Engineer: What is the target, and which part of it does the binder sit on?

Analyst: It is the ligand binding domain of a bacterial transcriptional activator, possibly one domain of a longer protein. The site has a greasy patch formed by the target's Met34, Leu37, Tyr67, Met70, Pro71, Val75 and Phe139. Beside it lies a stretch of helix running from Tyr114 through Leu117, Gly118, Ala119, Trp121 and Gln122. Acidic residues, among them Asp115 and Glu141, sit around these surfaces.

Engineer: Here are the starting sequences.
Target: MPAAGRVDQEVTMQIDVREQPTRTVAVVRREVRMDELSAFYDTAYGEVERAVAEAGGQVVGTAVGWYHGMPTDMVDVAAGFPVEGLDAGPLAGRVEVVEMPGGRALVALYVGPYDGLGAAWQEVEERRAQDGTDGRGDFWEEYVTDPDPDGDPAANETLLVLPLR
Starting binder: SEEDEEEAEELLEEANAVQRFFFMLLDQYEGYSDEEVAEEFIEFLRDNGFEVSEGVRRIVVRRFLRELRKVRGR

The predicted pose of the binder on its target:
């Protein structure tokens, strides 16, 4: 019996086609250089939470990183949360309330450290190609577990969502 | 070394998205050996503002190759 039985106990990433709901999200959206992304995320989620609370809305889901296209030297990214109790439009600061369109999407739950997300996205892309479908052009991650510097990175859960045309 | 391991860990946490985006560009390296792709990844990190010392480079390459082989089936 090989010790690799523990590998079989690791969650194998399932990729499913699902109908995603359209969600109202509060986000900060910017084009940033790749080396500025970490700093952007470090402040953006807090800005969103404060603006939502000040406007009388409510955060109703996990943090989202929403990419509006394949990066070049710049990344068009929106960071924020799904919300309720707010109309579309600007809030305090750089925060805006917008719709994040739903529809059919490839959806996968990745369990593992963040440095495995690239390979996980490639598995999603391979499934899209096998199915013969086209991507919508945007894509996002939902951070089901919050990062914990004292926690086990192998237990992180990140939902990968690739909307389809 | 332990300092290099810690520095590599910190670098990869800061560059998490850069690695993810490099994987999205992997078609450009069809026909490259895994080692050649890893070298391109190191240059991609440097082009995007990350300092990569020799000791840290070795650790980053090792970890990158582990991830690359998952998608290349090797």
């Amino acid at each position: 019996m090989p010790a690799a039985g523990r590998v079989d106990q690791e969650v194998t990433m399932q990729i499913d086609v699902r109908e995603q709901p359209t969600r109202t999200v509060a986000v900060v959206r910017r084009e940033v250089r790749m080396d500025e992304l970490s700093a952007f995320y470090d402040t953006a989620y807090g800005e969103v939470e404060r603006a939502v609370a000040e406007a009388g809305g409510q955060v109703v889901g996990t943090a989202v990183g929403w990419y509006h296209g394949m990066p070049t030297d710049m990344v068009d990214v929106a960071a924020g949360f799904p919300v309720e109790g707010l109309d579309a439009g600007p809030l305090a600061g750089r925060v805006e309330v917008v719709e994040m369109p739903g529809g059919r999407a490839l959806v996968a739950l990745y369990v593992g450290p963040y440095d495995g997300l690239g390979a996980a996205w490639q598995e999603v892309e391979e499934r899209r190609a096998q199915d013969g479908t086209d991507g919508r052009g945007d894509f996002w991650e939902e951070y089901v577990t919050d990062p914990d510097p004292d926690g086990d990175p192998a237990a992180n859960e990140t939902l990968l969502v690739l909307p389809l045309r | 070394s332990e300092e290099d391991e810690e520095e590599a860990e910190e670098l990869l946490e800061e560059a998490n998205a850069v690695q993810r985006f490099f994987f999205m560009l992997l078609d450009q390296y069809e026909g490259y050996s895994d080692e050649e792709v890893a070298e391109e990844f190191i240059e991609f990190l440097r082009d995007n503002g990350f300092e990569v010392s020799e000791g840290v480079r070795r650790i980053v390459v090792r970890r990158f190759l582990r991830e690359l082989r998952k998608v290349r089936g090797r």

Analyst: The binder is a 74-residue minibinder, and its first helix makes most of the modelled contacts. Structures and changes in binding alike come from a structure prediction model and its confidence in the interface; nothing here has been measured in a lab.

Engineer: The first round is Gln19Leu, on the binder's first helix. What happens?

Analyst: It ranks about level with the parent sequence, which stays unchanged. Gln19's side chain hydrogen-bonds to the backbone of the target's Asp115; Leu19 can only pack against that residue. A polar contact is traded for a greasy one, and the two probably come out roughly even.

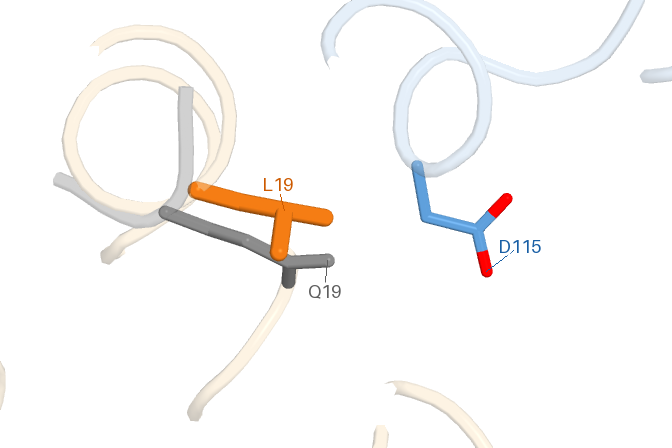
Close-up of Gln19Leu near the target's Asp115, with the old side chain in gray, the new one in orange and the target in blue. Each close-up shows one of several predicted models, with close polar atoms joined by dashes; the text follows the consensus of the predictions, so the two can differ.

Engineer: Next, two swaps together on the same helix: Val18Leu and Phe23Tyr.

Analyst: The pair ranks worse, so neither is kept. In the parent sequence, Val18 packs on the target's Met34, while Phe23 packs on Gly118, Ala119 and Gln122. With both swaps the model no longer settles on a trustworthy pose, so there are no new contacts to read. Tyr23 brings a polar hydroxyl to a mostly greasy contact, which may hurt, but Val18Leu could share the blame.

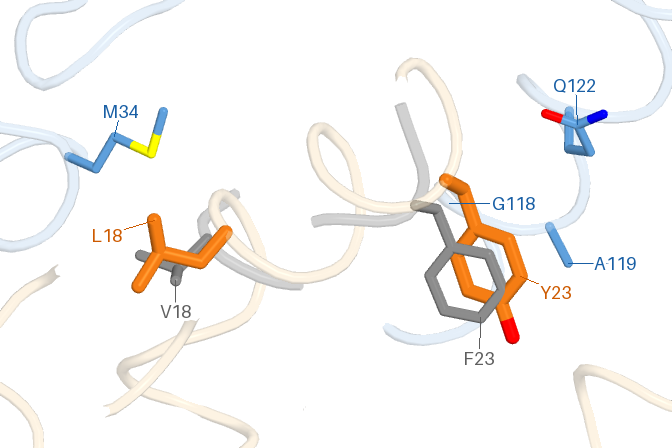
Close-up of Val18Leu and Phe23Tyr, with the target's Met34, Gly118, Ala119 and Gln122.

Engineer: Phe21Leu on the first helix now, together with Asn48Tyr on the second.

Analyst: This double swap is less likely to bind, by the model, and the parent sequence stands. Phe21 reaches the target's Met34, Leu37, Tyr67, Pro71 and Val75, and Asn48 also touches Met34. The variant's pose is too uncertain to show what replaces those contacts. Leu21 is smaller and lacks the aromatic ring, a plausible cost, though this round can't separate it from Tyr48.

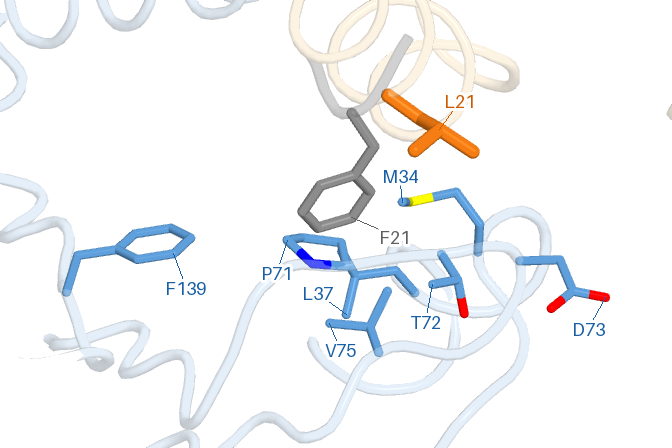
Close-up of Phe21Leu, with the target's Met34, Leu37, Pro71, Thr72, Asp73, Val75 and Phe139.

Engineer: What about position 21 alone, with Phe21Ile?

Analyst: It ranks worse, and Phe21 stays. This time there is no partner swap to share the result. Isoleucine is still greasy but has no ring, so greasiness alone seems not to be enough against the target's Met34, Leu37, Tyr67, Pro71 and Val75. Once again, the predicted placement is too unsure to list new contacts.

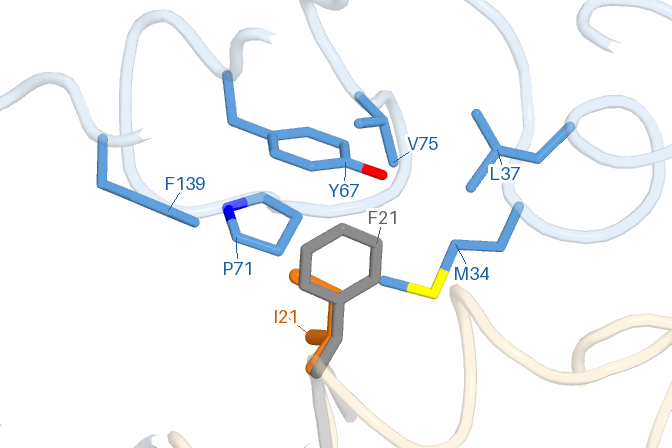
Close-up of Phe21Ile, laid onto the earlier design's pose, with the target's Met34, Leu37, Tyr67, Pro71, Val75 and Phe139.

Engineer: Back to position 23, with a single swap: Phe23Ser.

Analyst: It is much less likely to bind, by the model, so the parent sequence keeps Phe23. That side chain covers the target's Gly118, Ala119 and Gln122. Serine is small and polar, and probably leaves most of that surface uncovered. The model has no dependable pose for it.

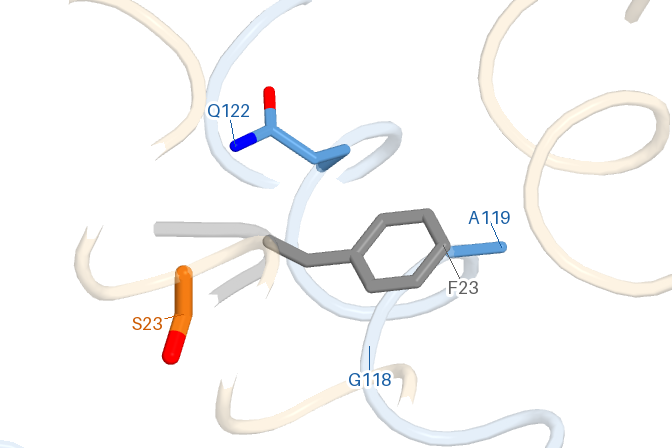
Close-up of Phe23Ser, laid onto the earlier design's pose, with the target's Gly118, Ala119 and Gln122.

Engineer: And a greasy replacement there, Phe23Leu?

Analyst: Worse again, though not by as much as serine, and it is not carried forward. Leucine keeps the greasy character but gives up the flat ring and some size. The likely reading is that the ring itself matters beside the target's Gly118 and Ala119, although the uncertain pose leaves no contacts to confirm it.

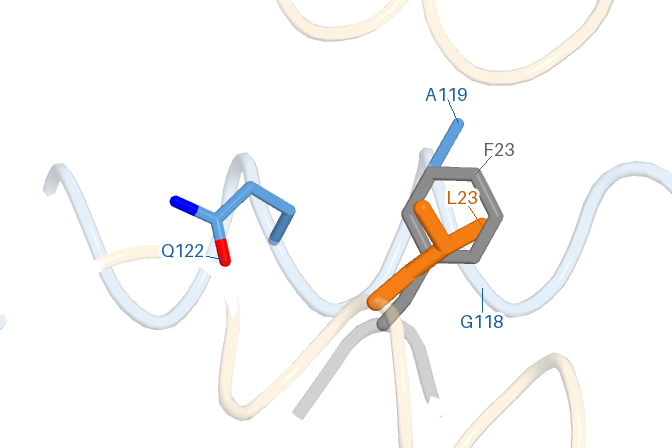
Close-up of Phe23Leu, with the target's Gly118, Ala119 and Gln122.

Engineer: Position 19 returns with something bulkier, Gln19Phe.

Analyst: There is no real change in rank, and the parent sequence keeps Gln19. As with leucine, the side chain's hydrogen bond to the backbone of the target's Asp115 gives way to packing on that residue. Elsewhere, the binder's Met24 picks up the target's Pro71 and its Lys70 picks up Ala119, while Asn48 lets go of Met34. Those small gains and losses may simply offset each other.

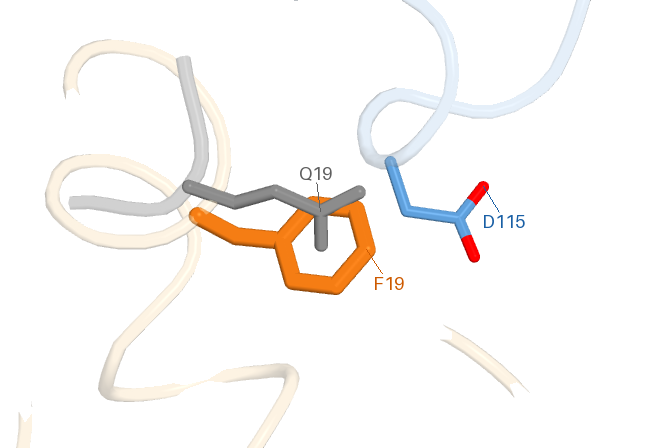
Close-up of Gln19Phe, with the target's Asp115.

Engineer: Now a charge at position 21: Phe21Asp.

Analyst: This one ranks far worse and is dropped. Aspartate is short and negatively charged, and it would stand where Phe21 meets the target's Met34, Leu37, Tyr67, Pro71 and Val75. A charge among greasy residues has little to compensate it, which likely explains the size of the fall. No reliable pose comes out of the prediction.

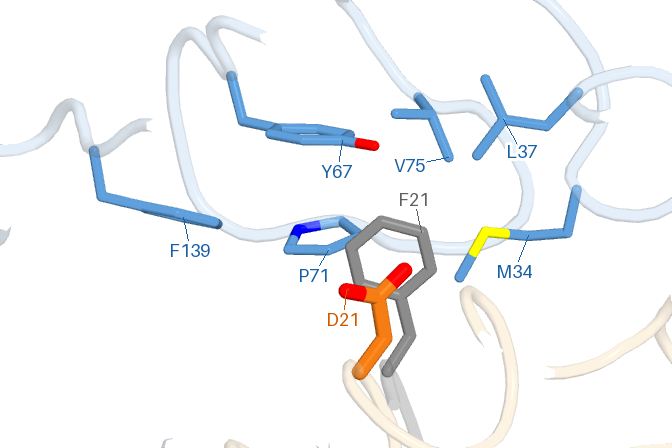
Close-up of Phe21Asp, with the target's Met34, Leu37, Tyr67, Pro71, Val75 and Phe139.

Engineer: Glu43Arg, on the second helix, reverses a charge. Does the model respond?

Analyst: Hardly: the variant ranks about the same, and Glu43 remains. Neither the old side chain nor the new one has a steady contact with the target, which fits the flat result. The one listed difference is that the binder's Phe23 loses its packing on the target's Gln122.

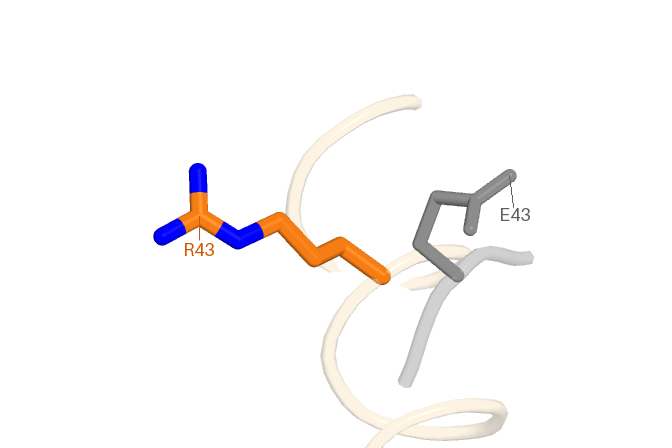
Close-up of Glu43Arg, where no target residue is close enough to be drawn.

Engineer: Two swaps next: Arg20Glu on the first helix and Asn48His on the second.

Analyst: Together they rank far better, and both enter the parent sequence. The contacts don't readily explain why. Arg20 forms a salt bridge with the target's Glu141, whereas Glu20 sits near that same residue with a like charge, which should count against it. Glu20 does keep its packing on the target's Leu117 and Gly118 and adds Trp121. His48 still packs on Met34, as Asn48 does. Nothing here shows which swap brings the gain.

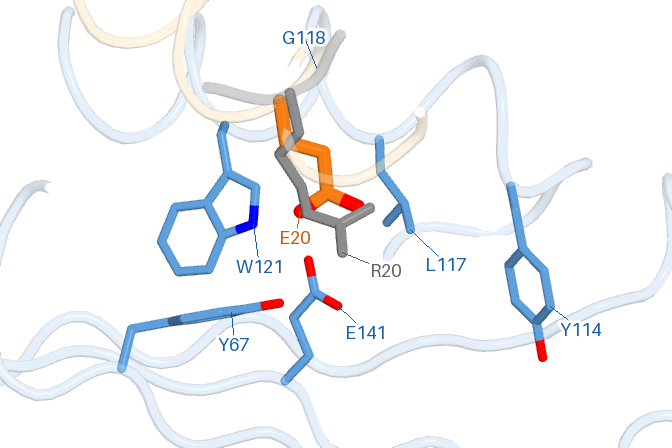
Close-up of Arg20Glu, with the target's Tyr67, Tyr114, Leu117, Gly118, Trp121 and Glu141.

Engineer: On that new parent sequence, Leu25Gln, again on the first helix.

Analyst: It ranks better, so Gln25 is carried forward too. Leu25 has no steady partner on the target, while Gln25 packs on Met70. The binder's Met24 also gains a contact with the target's Glu125, though its Arg63 loses a salt bridge to Asp115. The longer, polar side chain may simply suit a spot where leucine finds nothing greasy to hold.

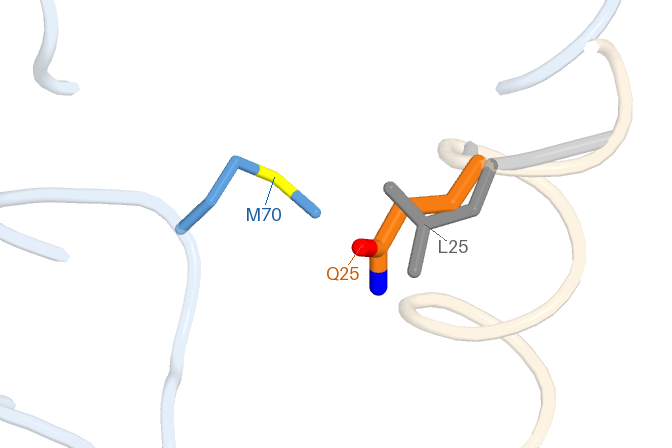
Close-up of Leu25Gln, with the target's Met70.

Engineer: Position 21 once more, this time keeping the ring: Phe21Tyr.

Analyst: Far worse, even so, and Phe21 stays. In the current parent sequence, Phe21 also reaches the target's Phe139. Tyr21 still packs on Met34, Tyr67, Pro71 and Val75 but loses Leu37 and Phe139. Nearby, the binder's Met24, Gln25 and Phe50 each drop a contact as well. The added hydroxyl is probably unwelcome in such greasy surroundings.

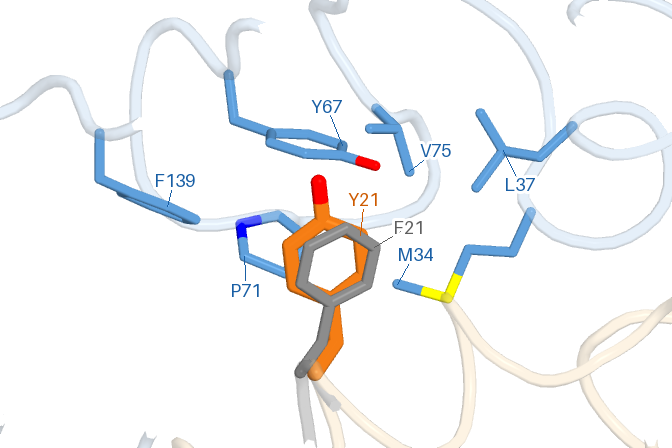
Close-up of Phe21Tyr, with the target's Met34, Leu37, Tyr67, Pro71, Val75 and Phe139.

Engineer: Both phenylalanines change in the next round: Phe21Val and Phe23Met.

Analyst: The model ranks this pair much worse, and the parent sequence is untouched. Two aromatic rings go at once, one facing the target's Met34 to Phe139 patch and the other facing Gly118, Ala119 and Gln122. Losing both is a likely cause, but the round can't apportion the damage, and the pose is not firm enough to read.

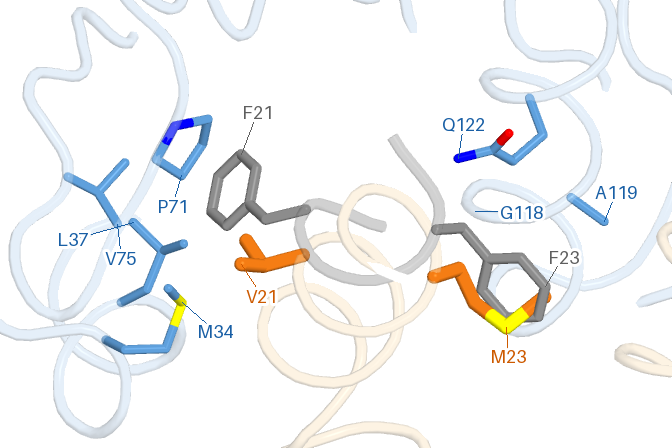
Close-up of Phe21Val and Phe23Met, with the target's Met34, Leu37, Pro71, Val75, Gly118, Ala119 and Gln122.

Engineer: Then Phe23Pro, paired with Gln25Ile.

Analyst: Another large drop, and neither swap is kept. Proline removes the ring and tends to disrupt a helix, here in the middle of the one that carries most of the interface. That is a sufficient suspect, but Ile25 also replaces the glutamine that packs on the target's Met70, so its share is unknown. The model offers no clear pose.

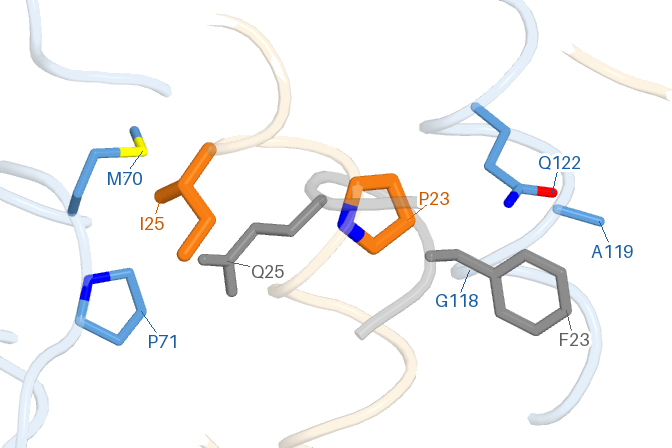
Close-up of Phe23Pro and Gln25Ile, with the target's Met70, Pro71, Gly118, Ala119 and Gln122.

Engineer: A subtle one: Asn16Gln, near the start of the first helix's contacts.

Analyst: It ranks far better, and Gln16 joins the parent sequence. Yet the listed contacts are identical: each side chain hydrogen-bonds to the backbone of the target's Tyr114 and packs on that residue. Glutamine is slightly longer with the same polar end group, so it may fit better, but the contacts themselves don't account for so large a gain.

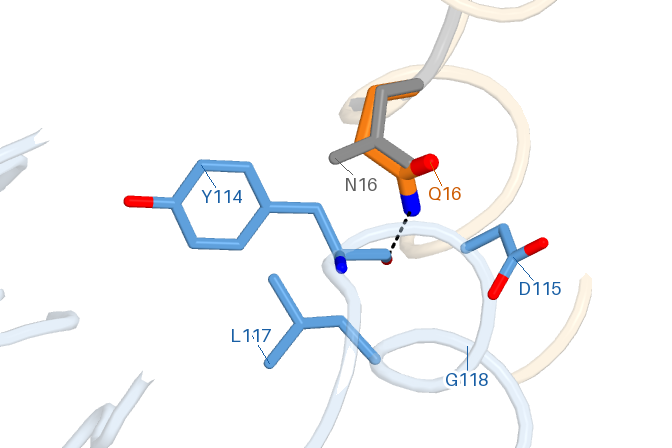
Close-up of Asn16Gln, with the target's Tyr114, Asp115, Leu117 and Gly118.

Engineer: And Glu20Ala with Gln25His?

Analyst: Much less likely to bind, by the model, so Glu20 and Gln25 both remain. Glu20 packs on the target's Leu117, Gly118 and Trp121 and hydrogen-bonds to Trp121, despite sitting near the like-charged Glu141. Alanine is too short to replace much of that, a probable part of the loss. His25 may contribute as well, and the unsettled pose can't tell them apart.

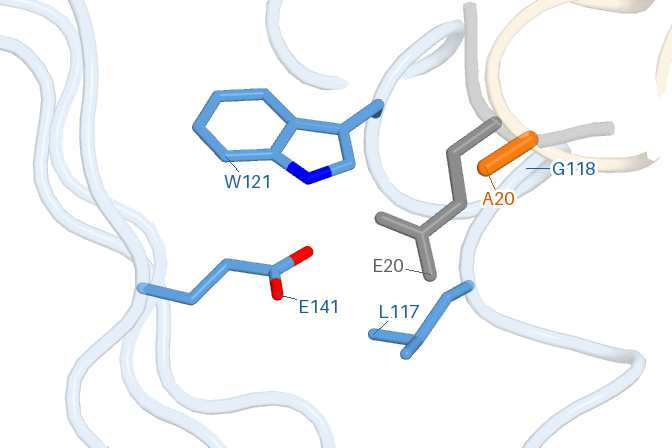
Close-up of Glu20Ala, with the target's Leu117, Gly118, Trp121 and Glu141.

Engineer: So which sequence stands at the end?

Analyst: The best is the starting binder with Asn16Gln, Arg20Glu, Leu25Gln and Asn48His. It ranks far better than the start, and its predicted interface is confident.
Final binder: SEEDEEEAEELLEEAQAVQEFFFMQLDQYEGYSDEEVAEEFIEFLRDHGFEVSEGVRRIVVRRFLRELRKVRGR

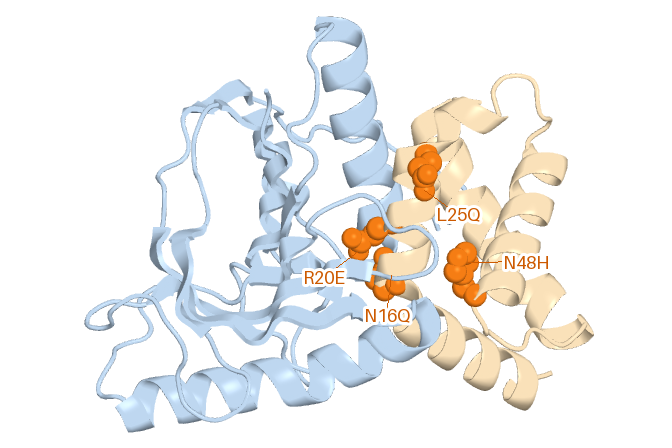
The whole final complex, with the target in pale blue, the binder in pale orange and the side chains that differ from the start as orange spheres.

Engineer: What does this target want from a binder, then?

Analyst: The predictions favor a first helix that presents two phenylalanines. Position 21 faces the target's greasy patch, and there Ile, Asp and Tyr each fail alone, so it appears to need a ring without a polar group. Position 23 faces Gly118, Ala119 and Gln122, where Ser and Leu fail alone; Tyr, Met and Pro also fail, but only in company.

Engineer: And the polar positions?

Analyst: Position 16 favors glutamine over asparagine, beside the target's Tyr114. At 25, glutamine beats leucine near Met70, while Ile and His are tried only within failing pairs. Glutamate at 20 and histidine at 48 arrive together, so their separate worth is open. Position 19 tolerates Gln, Leu or Phe, and 43 accepts either charge.

Engineer: What should a designer avoid?

Analyst: Above all, putting a charge or a hydroxyl at 21, or trimming the ring at 23. It is also wise not to judge a swap by charge pairing alone: the Arg20Glu round gives up a salt bridge and still ranks far better.